The surface covered by this minibinder was a broad, largely hydrophobic stretch of a protein tyrosine phosphatase from Hoyosellaceae. Several helices lined it with aromatic and aliphatic side chains, and the loops between them added charged groups.

The target sequence: MPTVKSTIPNLRDLGGVPTAKGQVTQHARIYRSAQLGSTNSDALSELGVRTVIDLRSGPERVSQPSALPDGVTSVTADVLAARPDGVAARFAQALSDPDYATRILADGSAEQEILKTYRFFVLDAAARAAYRSLFRTIADPANHPVLFHCTAGKDRTGWAATMLLWLAGADADVLEHEYLGVNPAVDELFAPIYAAAVERGIQRELLYPVLRVQGSYLAEARGTVEREFGTIQNYLSKGIGLDDAVIADARSAIVAL

The starting binder, 63 residues in three helices: DDDDDEILEEARKEFQKYENSDDEEEYVENFRKFIDYLIEAILKVKNTKIFLFLIFMLAFFII

Predicted structure:
Amino acid sequence: MPTVKSTIPNLRDLGGVPTAKGQVTQHARIYRSAQLGSTNSDALSELGVRTVIDLRSGPERVSQPSALPDGVTSVTADVLAARPDGVAARFAQALSDPDYATRILADGSAEQEILKTYRFFVLDAAARAAYRSLFRTIADPANHPVLFHCTAGKDRTGWAATMLLWLAGADADVLEHEYLGVNPAVDELFAPIYAAAVERGIQRELLYPVLRVQGSYLAEARGTVEREFGTIQNYLSKGIGLDDAVIADARSAIVAL
Amino acid sequence: DDDDDEILEEARKEFQKYENSDDEEEYVENFRKFIDYLIEAILKVKNTKIFLFLIFMLAFFII
């Protein structure tokens, strides 16, 4: 998915992705992005977006309210509603151990927290309910075009996009390519943070585990689906809890019959 | 740096207010304040190790 030129940050069209039997996904039906600000309303109208699915938590939504054009439907599907945070213990440890922060970024601990979160996307009941709302919304053609997003548009959004493309028949290499394709846009989104890090003598690569997406994160979520449910079809029906008709309609939204 | 240690301790206190919120409206407002302070702290802090920790915390919340 190439980035669509727009004021909307990290905007991508899910169209043009190769799927099974030489088919490609439809353009101008399903979009993804980072969170929407007050200046993005005109760009949404130009795309003709009818429905926005917000995957963010309540606090994230209050911190950055979306300014949607009149007539655009908003669907809230909070993926992280039930995530335990453990943050107090990390602050306490950082205060008592001045090298703690450097260790967790350098020793793979930050990556392990991200892997846990990707398993959470797949297994948690509230996360599954949020993705159920996303699939049901996309399955109804009256809602198209749809745009879905989280805060940065990389993790919660990246998993949603992966499941849609997987259902559409994209193979593993295509799924990984499209998932990693967000990284140039999030590099741009986080450019001020990278500049501040460079000014402090910090190599950009130290921040990649938390500011980019990595193939290992996608592999963890996909692997969890395969281990626990076998196939994406079984995961959507038994894990996410979608009727076969809804699954078929969601597939038809992505790839025309 | 003493200034940097104060920045980290104040971020912890703002998080604690969020963690200790009693109802949903208070919870949401205190999270907003914590995130605003976290971003401000990232801009102020001089110590590289504290800078990295604050970035990790921000990234964890917006995943």

All the structures were computed, and each verdict came from a prediction about the interface, with no affinity measured. Every candidate was made from the running best and compared with it.

Candidate 1, R32K/L52H/I62V, ranked lower than the start. At binder position 52, histidine reached the target's Leu105 and Ile202 but missed Leu206, which leucine had touched. Valine at 62 gave up the target's Phe190 and a backbone hydrogen bond to its Arg156, while Lys32 settled against the target's Ser63. Either loss could have mattered.

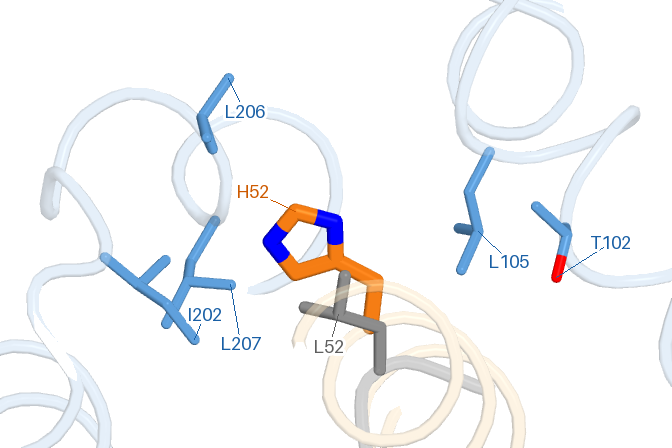
L52H near the target's Leu105, Ile202 and Leu206, with the old side chain gray, the new one orange and target residues blue. Each close-up shows one of several predicted models, with close polar atoms joined by dashes; the text goes by what most predictions agree on, which may be fewer bonds.

Candidate 2, L8V/I62T, ranked level with the start. The shorter Val8 no longer reached the target's Phe91, Ala94 and Leu95. Thr62 also let go of Phe190, but it met the target's Glu60 and kept the backbone bond to Arg156. That suggested the bond mattered more than the Phe190 contact.

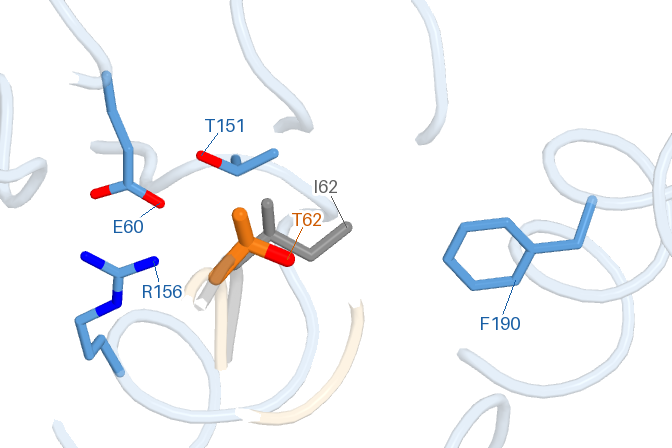
I62T with the target's Glu60, Thr151, Arg156 and Phe190.

Candidate 3, A11Y/L52Y/I63S, was less likely to bind, by the model. The binder's terminal Ile63 had rested against the target's Ile114, Thr117 and Asp155. Serine kept Asp155 and hydrogen bonded to Arg156, but left the other two, plausibly because it was too small and polar. Tyr52 spread onto the target's Ala101 and Thr102, while Tyr11 only grazed Phe91.

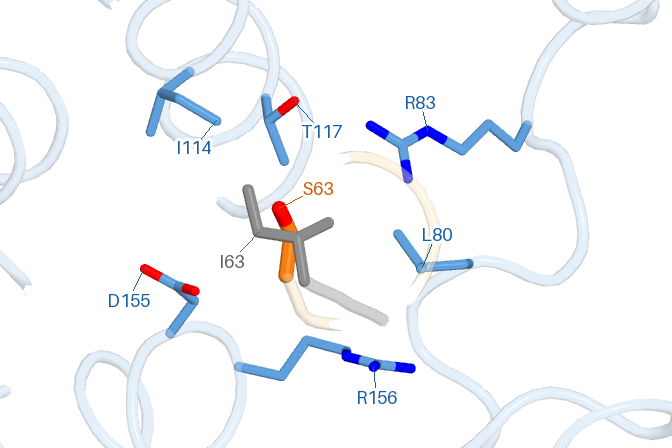
I63S with the target's Ile114, Thr117, Asp155 and Arg156.

For candidate 4, K49N/F53Y/I63V, the predicted effect was neutral. Asn49 traded a salt bridge with the target's Asp99 for hydrogen bonds there and nearby. Tyr53 stayed against the target's Phe91 and Ala94 and bonded to the Phe91 backbone. Val63 lost Ile114 but, unlike serine, held Thr117, so a smaller branched side chain seemed tolerable at the tip.

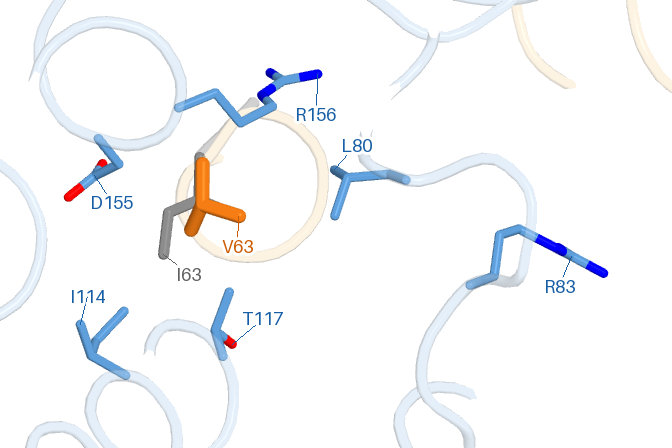
I63V with the target's Ile114, Thr117, Asp155 and Arg156.

Candidate 5, E9K/I55V/F60Y, ranked higher and became the running best. Tyr60 kept phenylalanine's backbone bond to the target's Arg83, added a side-chain hydrogen bond to it, and touched Phe91. Val55 retained the target's Ile193 and Leu207 and picked up Leu211. Lys9 lost glutamate's contact with Leu95, yet the first helix gained elsewhere: binder Arg12 bonded to the target's Ser96, and binder Phe15 reached Ala92 and Leu95. No single swap could claim the gain.

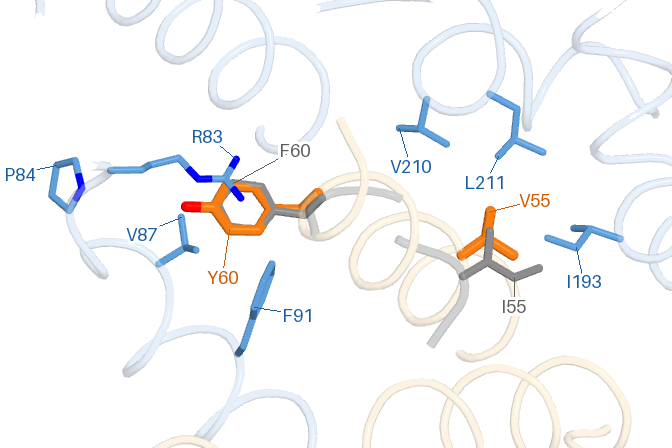
F60Y and I55V with the target's Arg83, Val87, Phe91, Ile193 and Leu211.

Candidate 6, E19P/A59L, was expected to be a much weaker binder. The small Ala59 in the third helix had sat against the target's Val210, whereas leucine met Ile114 instead, perhaps for lack of room. Pro19 removed a negative charge near the target's Asp85 and touched Ala88, but proline can distort a helix, and binder Arg12 and Phe15 both lost contacts.

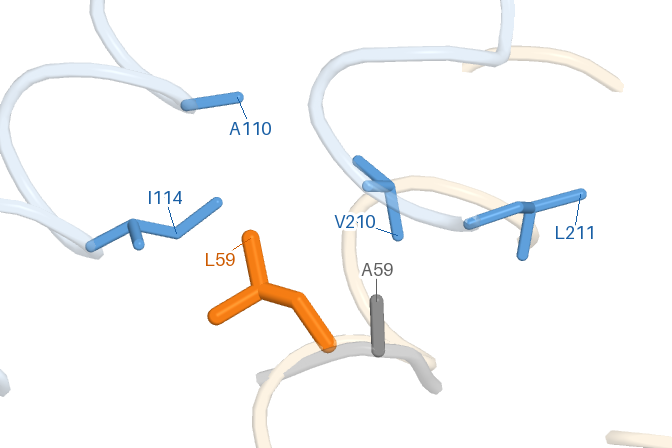
A59L with the target's Ala110, Ile114, Val210 and Leu211.

Candidate 7, F31I/I62E, ranked far lower. Glutamate at binder position 62 kept only the target's Thr151, losing Phe190 and the Arg156 bond, as valine had. Even with an arginine nearby, it formed no salt bridge, and an unpaired charge would be costly to bury. In the second helix, Ile31 held the target's Pro59 but lost the ring's contact with Glu60.

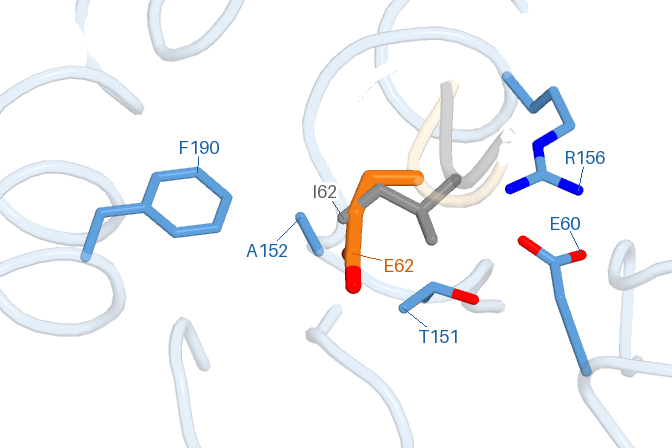
I62E with the target's Thr151, Arg156 and Phe190.

Candidate 8, K49I/Y60F, left the prediction about unchanged. Ile49 added the target's Leu105 to lysine's contact with Thr102. Phe60 lost the side-chain hydrogen bond to the target's Arg83 while keeping the backbone bond and the packing against Arg83, Val87 and Phe91. The ring therefore seemed to matter more than the hydroxyl.

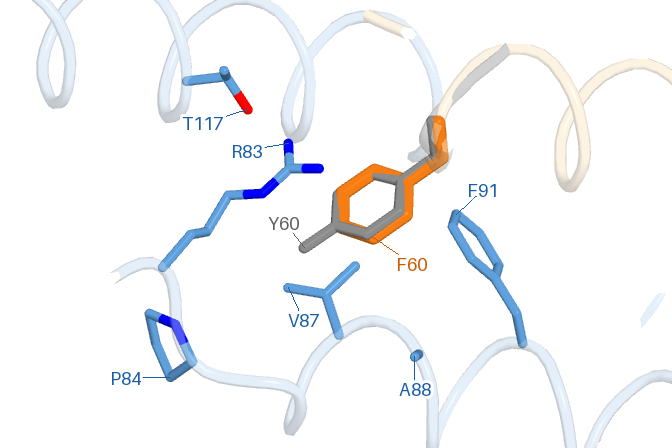
Y60F with the target's Arg83, Val87 and Phe91.

The predicted effect of candidate 9, L8E/R32D, was negative. Asp32 hydrogen bonded to the target's Ser63, where arginine had simply packed, and Glu8 lost leucine's contact with the target's Leu95. Valine had lost that contact without a net penalty, so the likelier trouble was the added negative charge or the loosened first helix, whose Arg12 and Phe15 left Ser96, Ala92 and Leu95.

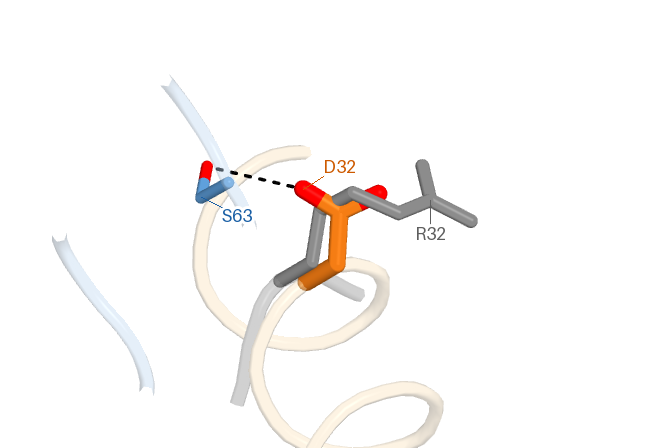
R32D beside the target's Ser63.

Candidate 10, V45L/F53W, was less likely to bind, by the model. Leu45, in a binder loop, preserved the backbone bond to the target's Arg200. Binder Phe53 had nestled among the target's Phe91, Ala94, Leu95, Ala101, Ile104 and Leu105, and tryptophan kept only Ala94. The double ring was probably too large for a pocket that had accepted tyrosine.

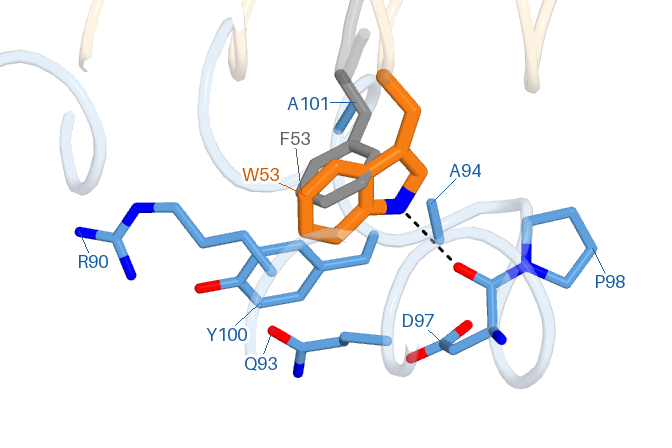
F53W with the target's Arg90, Ala94, Tyr100 and Ala101.

For candidate 11, L43K/V55A/I63P, the predicted effect was strongly negative. Ala55 scarcely reached the hydrophobic patch where valine had met the target's Ile193, Leu207 and Leu211. Pro63 moved from the target's Ile114 and Thr117 toward Leu80, and its binder neighbor Ile62 lost Phe190 and the Arg156 bond. Lys43 kept leucine's backbone bond to Arg200, making the other swaps the likelier causes.

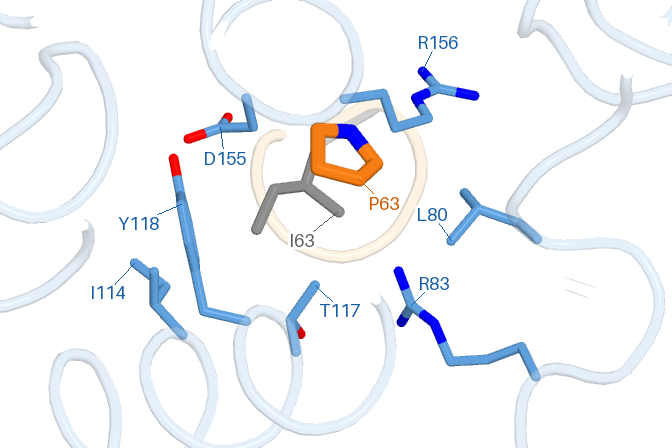
I63P with the target's Leu80, Ile114, Thr117, Asp155 and Arg156.

Candidate 12, V28S/V45Y/F53E, ranked lower. Glu53 bonded to the backbone of the target's Ala101 and still touched Ala94 but, like tryptophan, lost Phe91 and most of the pocket. A carboxylate was presumably a poor match for those nonpolar walls. Tyr45 kept the backbone bond to Arg200, and Ser28 stayed on the target's Val62 while leaving Pro59.

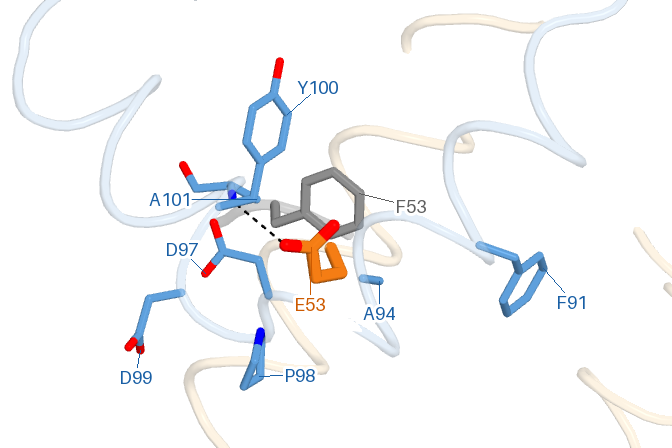
F53E with the target's Phe91, Ala94 and Ala101.

Candidate 13, E19M/V28S, was expected to be a stronger binder and took over as the running best. Binder Glu19 had placed a negative charge close to the target's Asp85. Methionine packed against Asp85 and Ala88 instead, probably relieving repulsion while suiting a helix better than proline had. Ser28 again kept only the target's Val62, and its share of the gain was unclear.

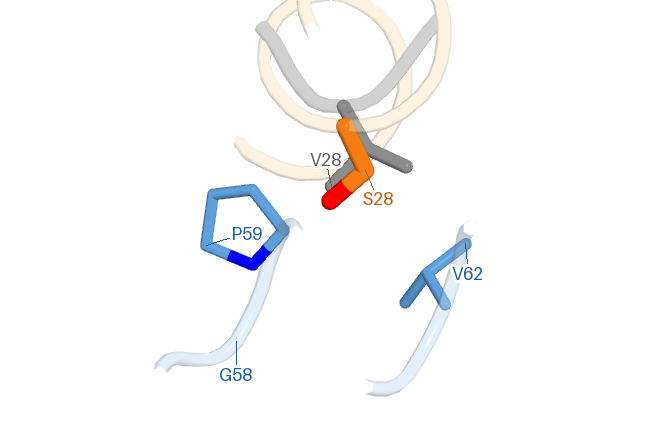
V28S with the target's Gly58, Pro59 and Val62.

Candidate 14, I42Q/L43I/F56H, was far less likely to bind, by the model. Binder Phe56 had bridged the target's Phe91, Ala110, Glu113 and Val210, and the smaller, more polar histidine touched only Ala110. Gln42 lost isoleucine's packing against the target's Ile193, although both it and Ile43 made backbone bonds to Arg200. Those bonds apparently could not make up for the lost hydrophobic contact.

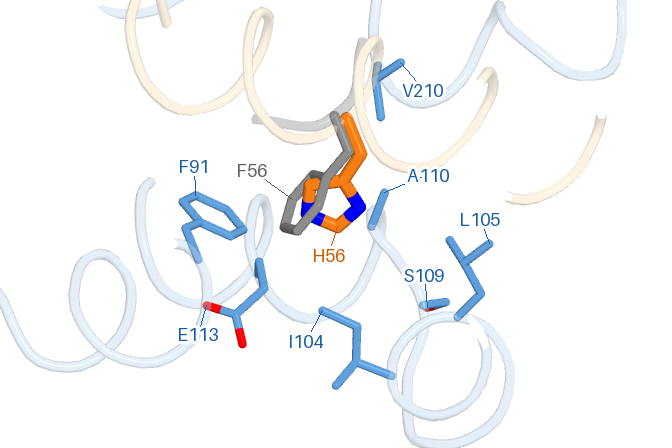
F56H with the target's Phe91, Ala110, Glu113 and Val210.

Candidate 15, F56M/F61H, was expected to be a weaker binder. Met56 abandoned phenylalanine's partners for the target's Tyr100, Ala101 and Ile104, and His61 shifted from the target's Phe91 to Val87. Both positions thus left Phe91. Together with the histidine result at 56, this hinted that the site preferred a large nonpolar ring, though neither replacement was tested alone.

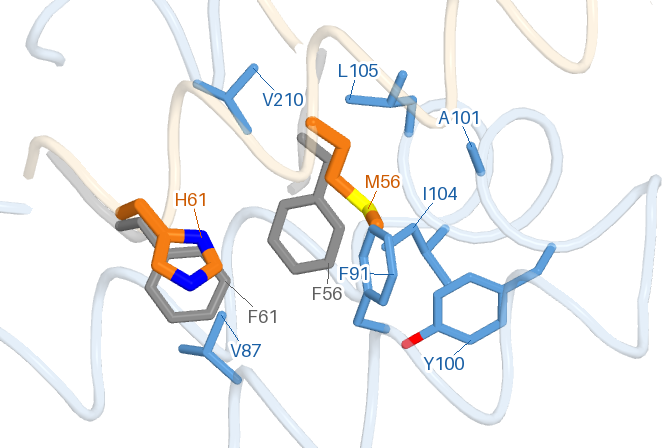
F56M and F61H with the target's Val87, Phe91, Tyr100, Ala101 and Ile104.

Candidate 16, L43F/Y60F, ranked about the same as the running best, which stayed in place. Phe43 kept the backbone bond to the target's Arg200 and added packing against Pro192, Ile193 and Ala196, but binder Ile42 lost Ile193, so the gain may have been partly an exchange. Phe60 once more dropped the side-chain bond to Arg83 with no evident net cost.

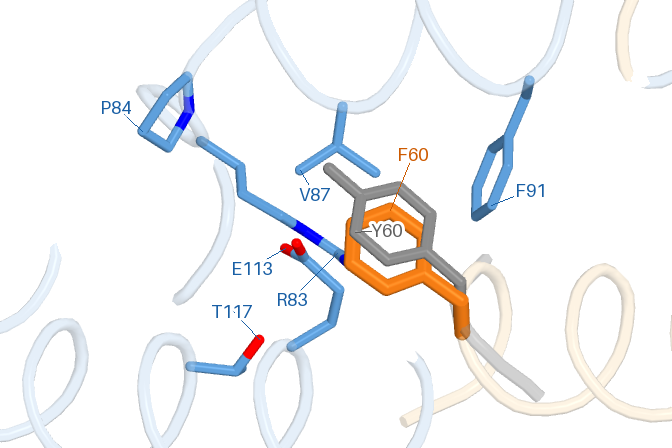
Y60F with the target's Arg83, Pro84, Val87 and Phe91.

For candidate 17, Y27E/F31Y, the predicted effect was positive, and it became the running best. Glu27 touched the target's Pro59, as tyrosine had, and Tyr31 lay against the target's Pro59 and Glu60, as phenylalanine had. Binder Leu8 lost Leu95. The contacts did not explain the improvement.

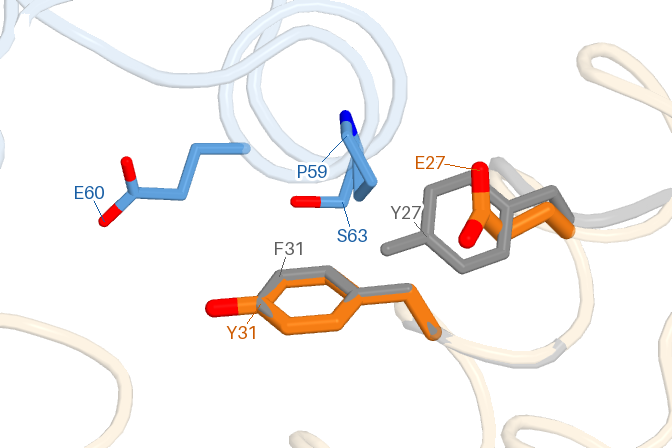
F31Y and Y27E with the target's Pro59, Glu60 and Ser63.

That design was the best overall, carrying E9K/E19M/Y27E/V28S/F31Y/I55V/F60Y. It ranked far higher than the start, and its interface was predicted with confidence.

The final sequence: DDDDDEILKEARKEFQKYMNSDDEEEESENYRKFIDYLIEAILKVKNTKIFLFLVFMLAYFII

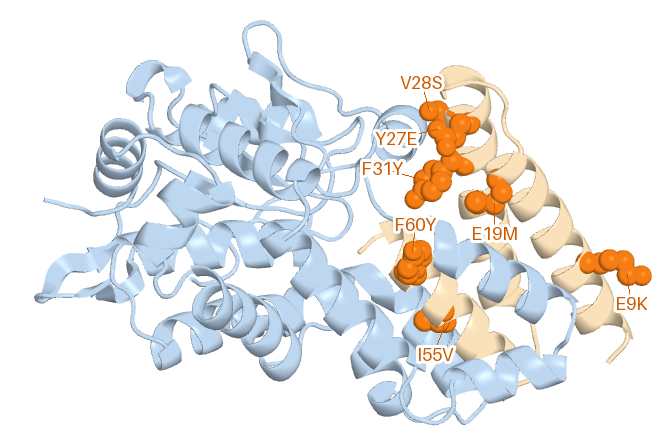
The final complex, with the target pale blue, the binder pale orange and the side chains that differ from the start as orange spheres.

Since most swaps came in groups, the lessons for single positions remained inferences. Above all, the predictions favored a hydrophobic third helix with closely fitting side chains. That meant phenylalanine at binder positions 53, 56 and 61 around the target's Phe91, with tyrosine tolerated at 53, and either ring at 60 beside Arg83. Toward the target's Leu207, Val210 and Leu211, they favored leucine at 52, valine at 55 and a small alanine at 59. Binder Phe51 and Met57, never varied, completed this face.

At the binder's tip, the favored designs kept the backbone bond from position 62 to the target's Arg156, with isoleucine or threonine, and placed isoleucine or valine at 63 against Thr117. Around the edges, they had binder Arg12 and Phe15 against the target's Leu95, methionine at 19 near Asp85 and Ala88, and an aromatic ring at 31 over Pro59. Positions 43 and 45 held the target's Arg200 through their backbones, whichever side chain was tried.

The changes to avoid, by these predictions, were charge at binder positions 53 and 62, histidine in the hydrophobic core, extra bulk at 52 or 59, tryptophan at 53, alanine at 55, serine at 63, and proline at 19 or 63.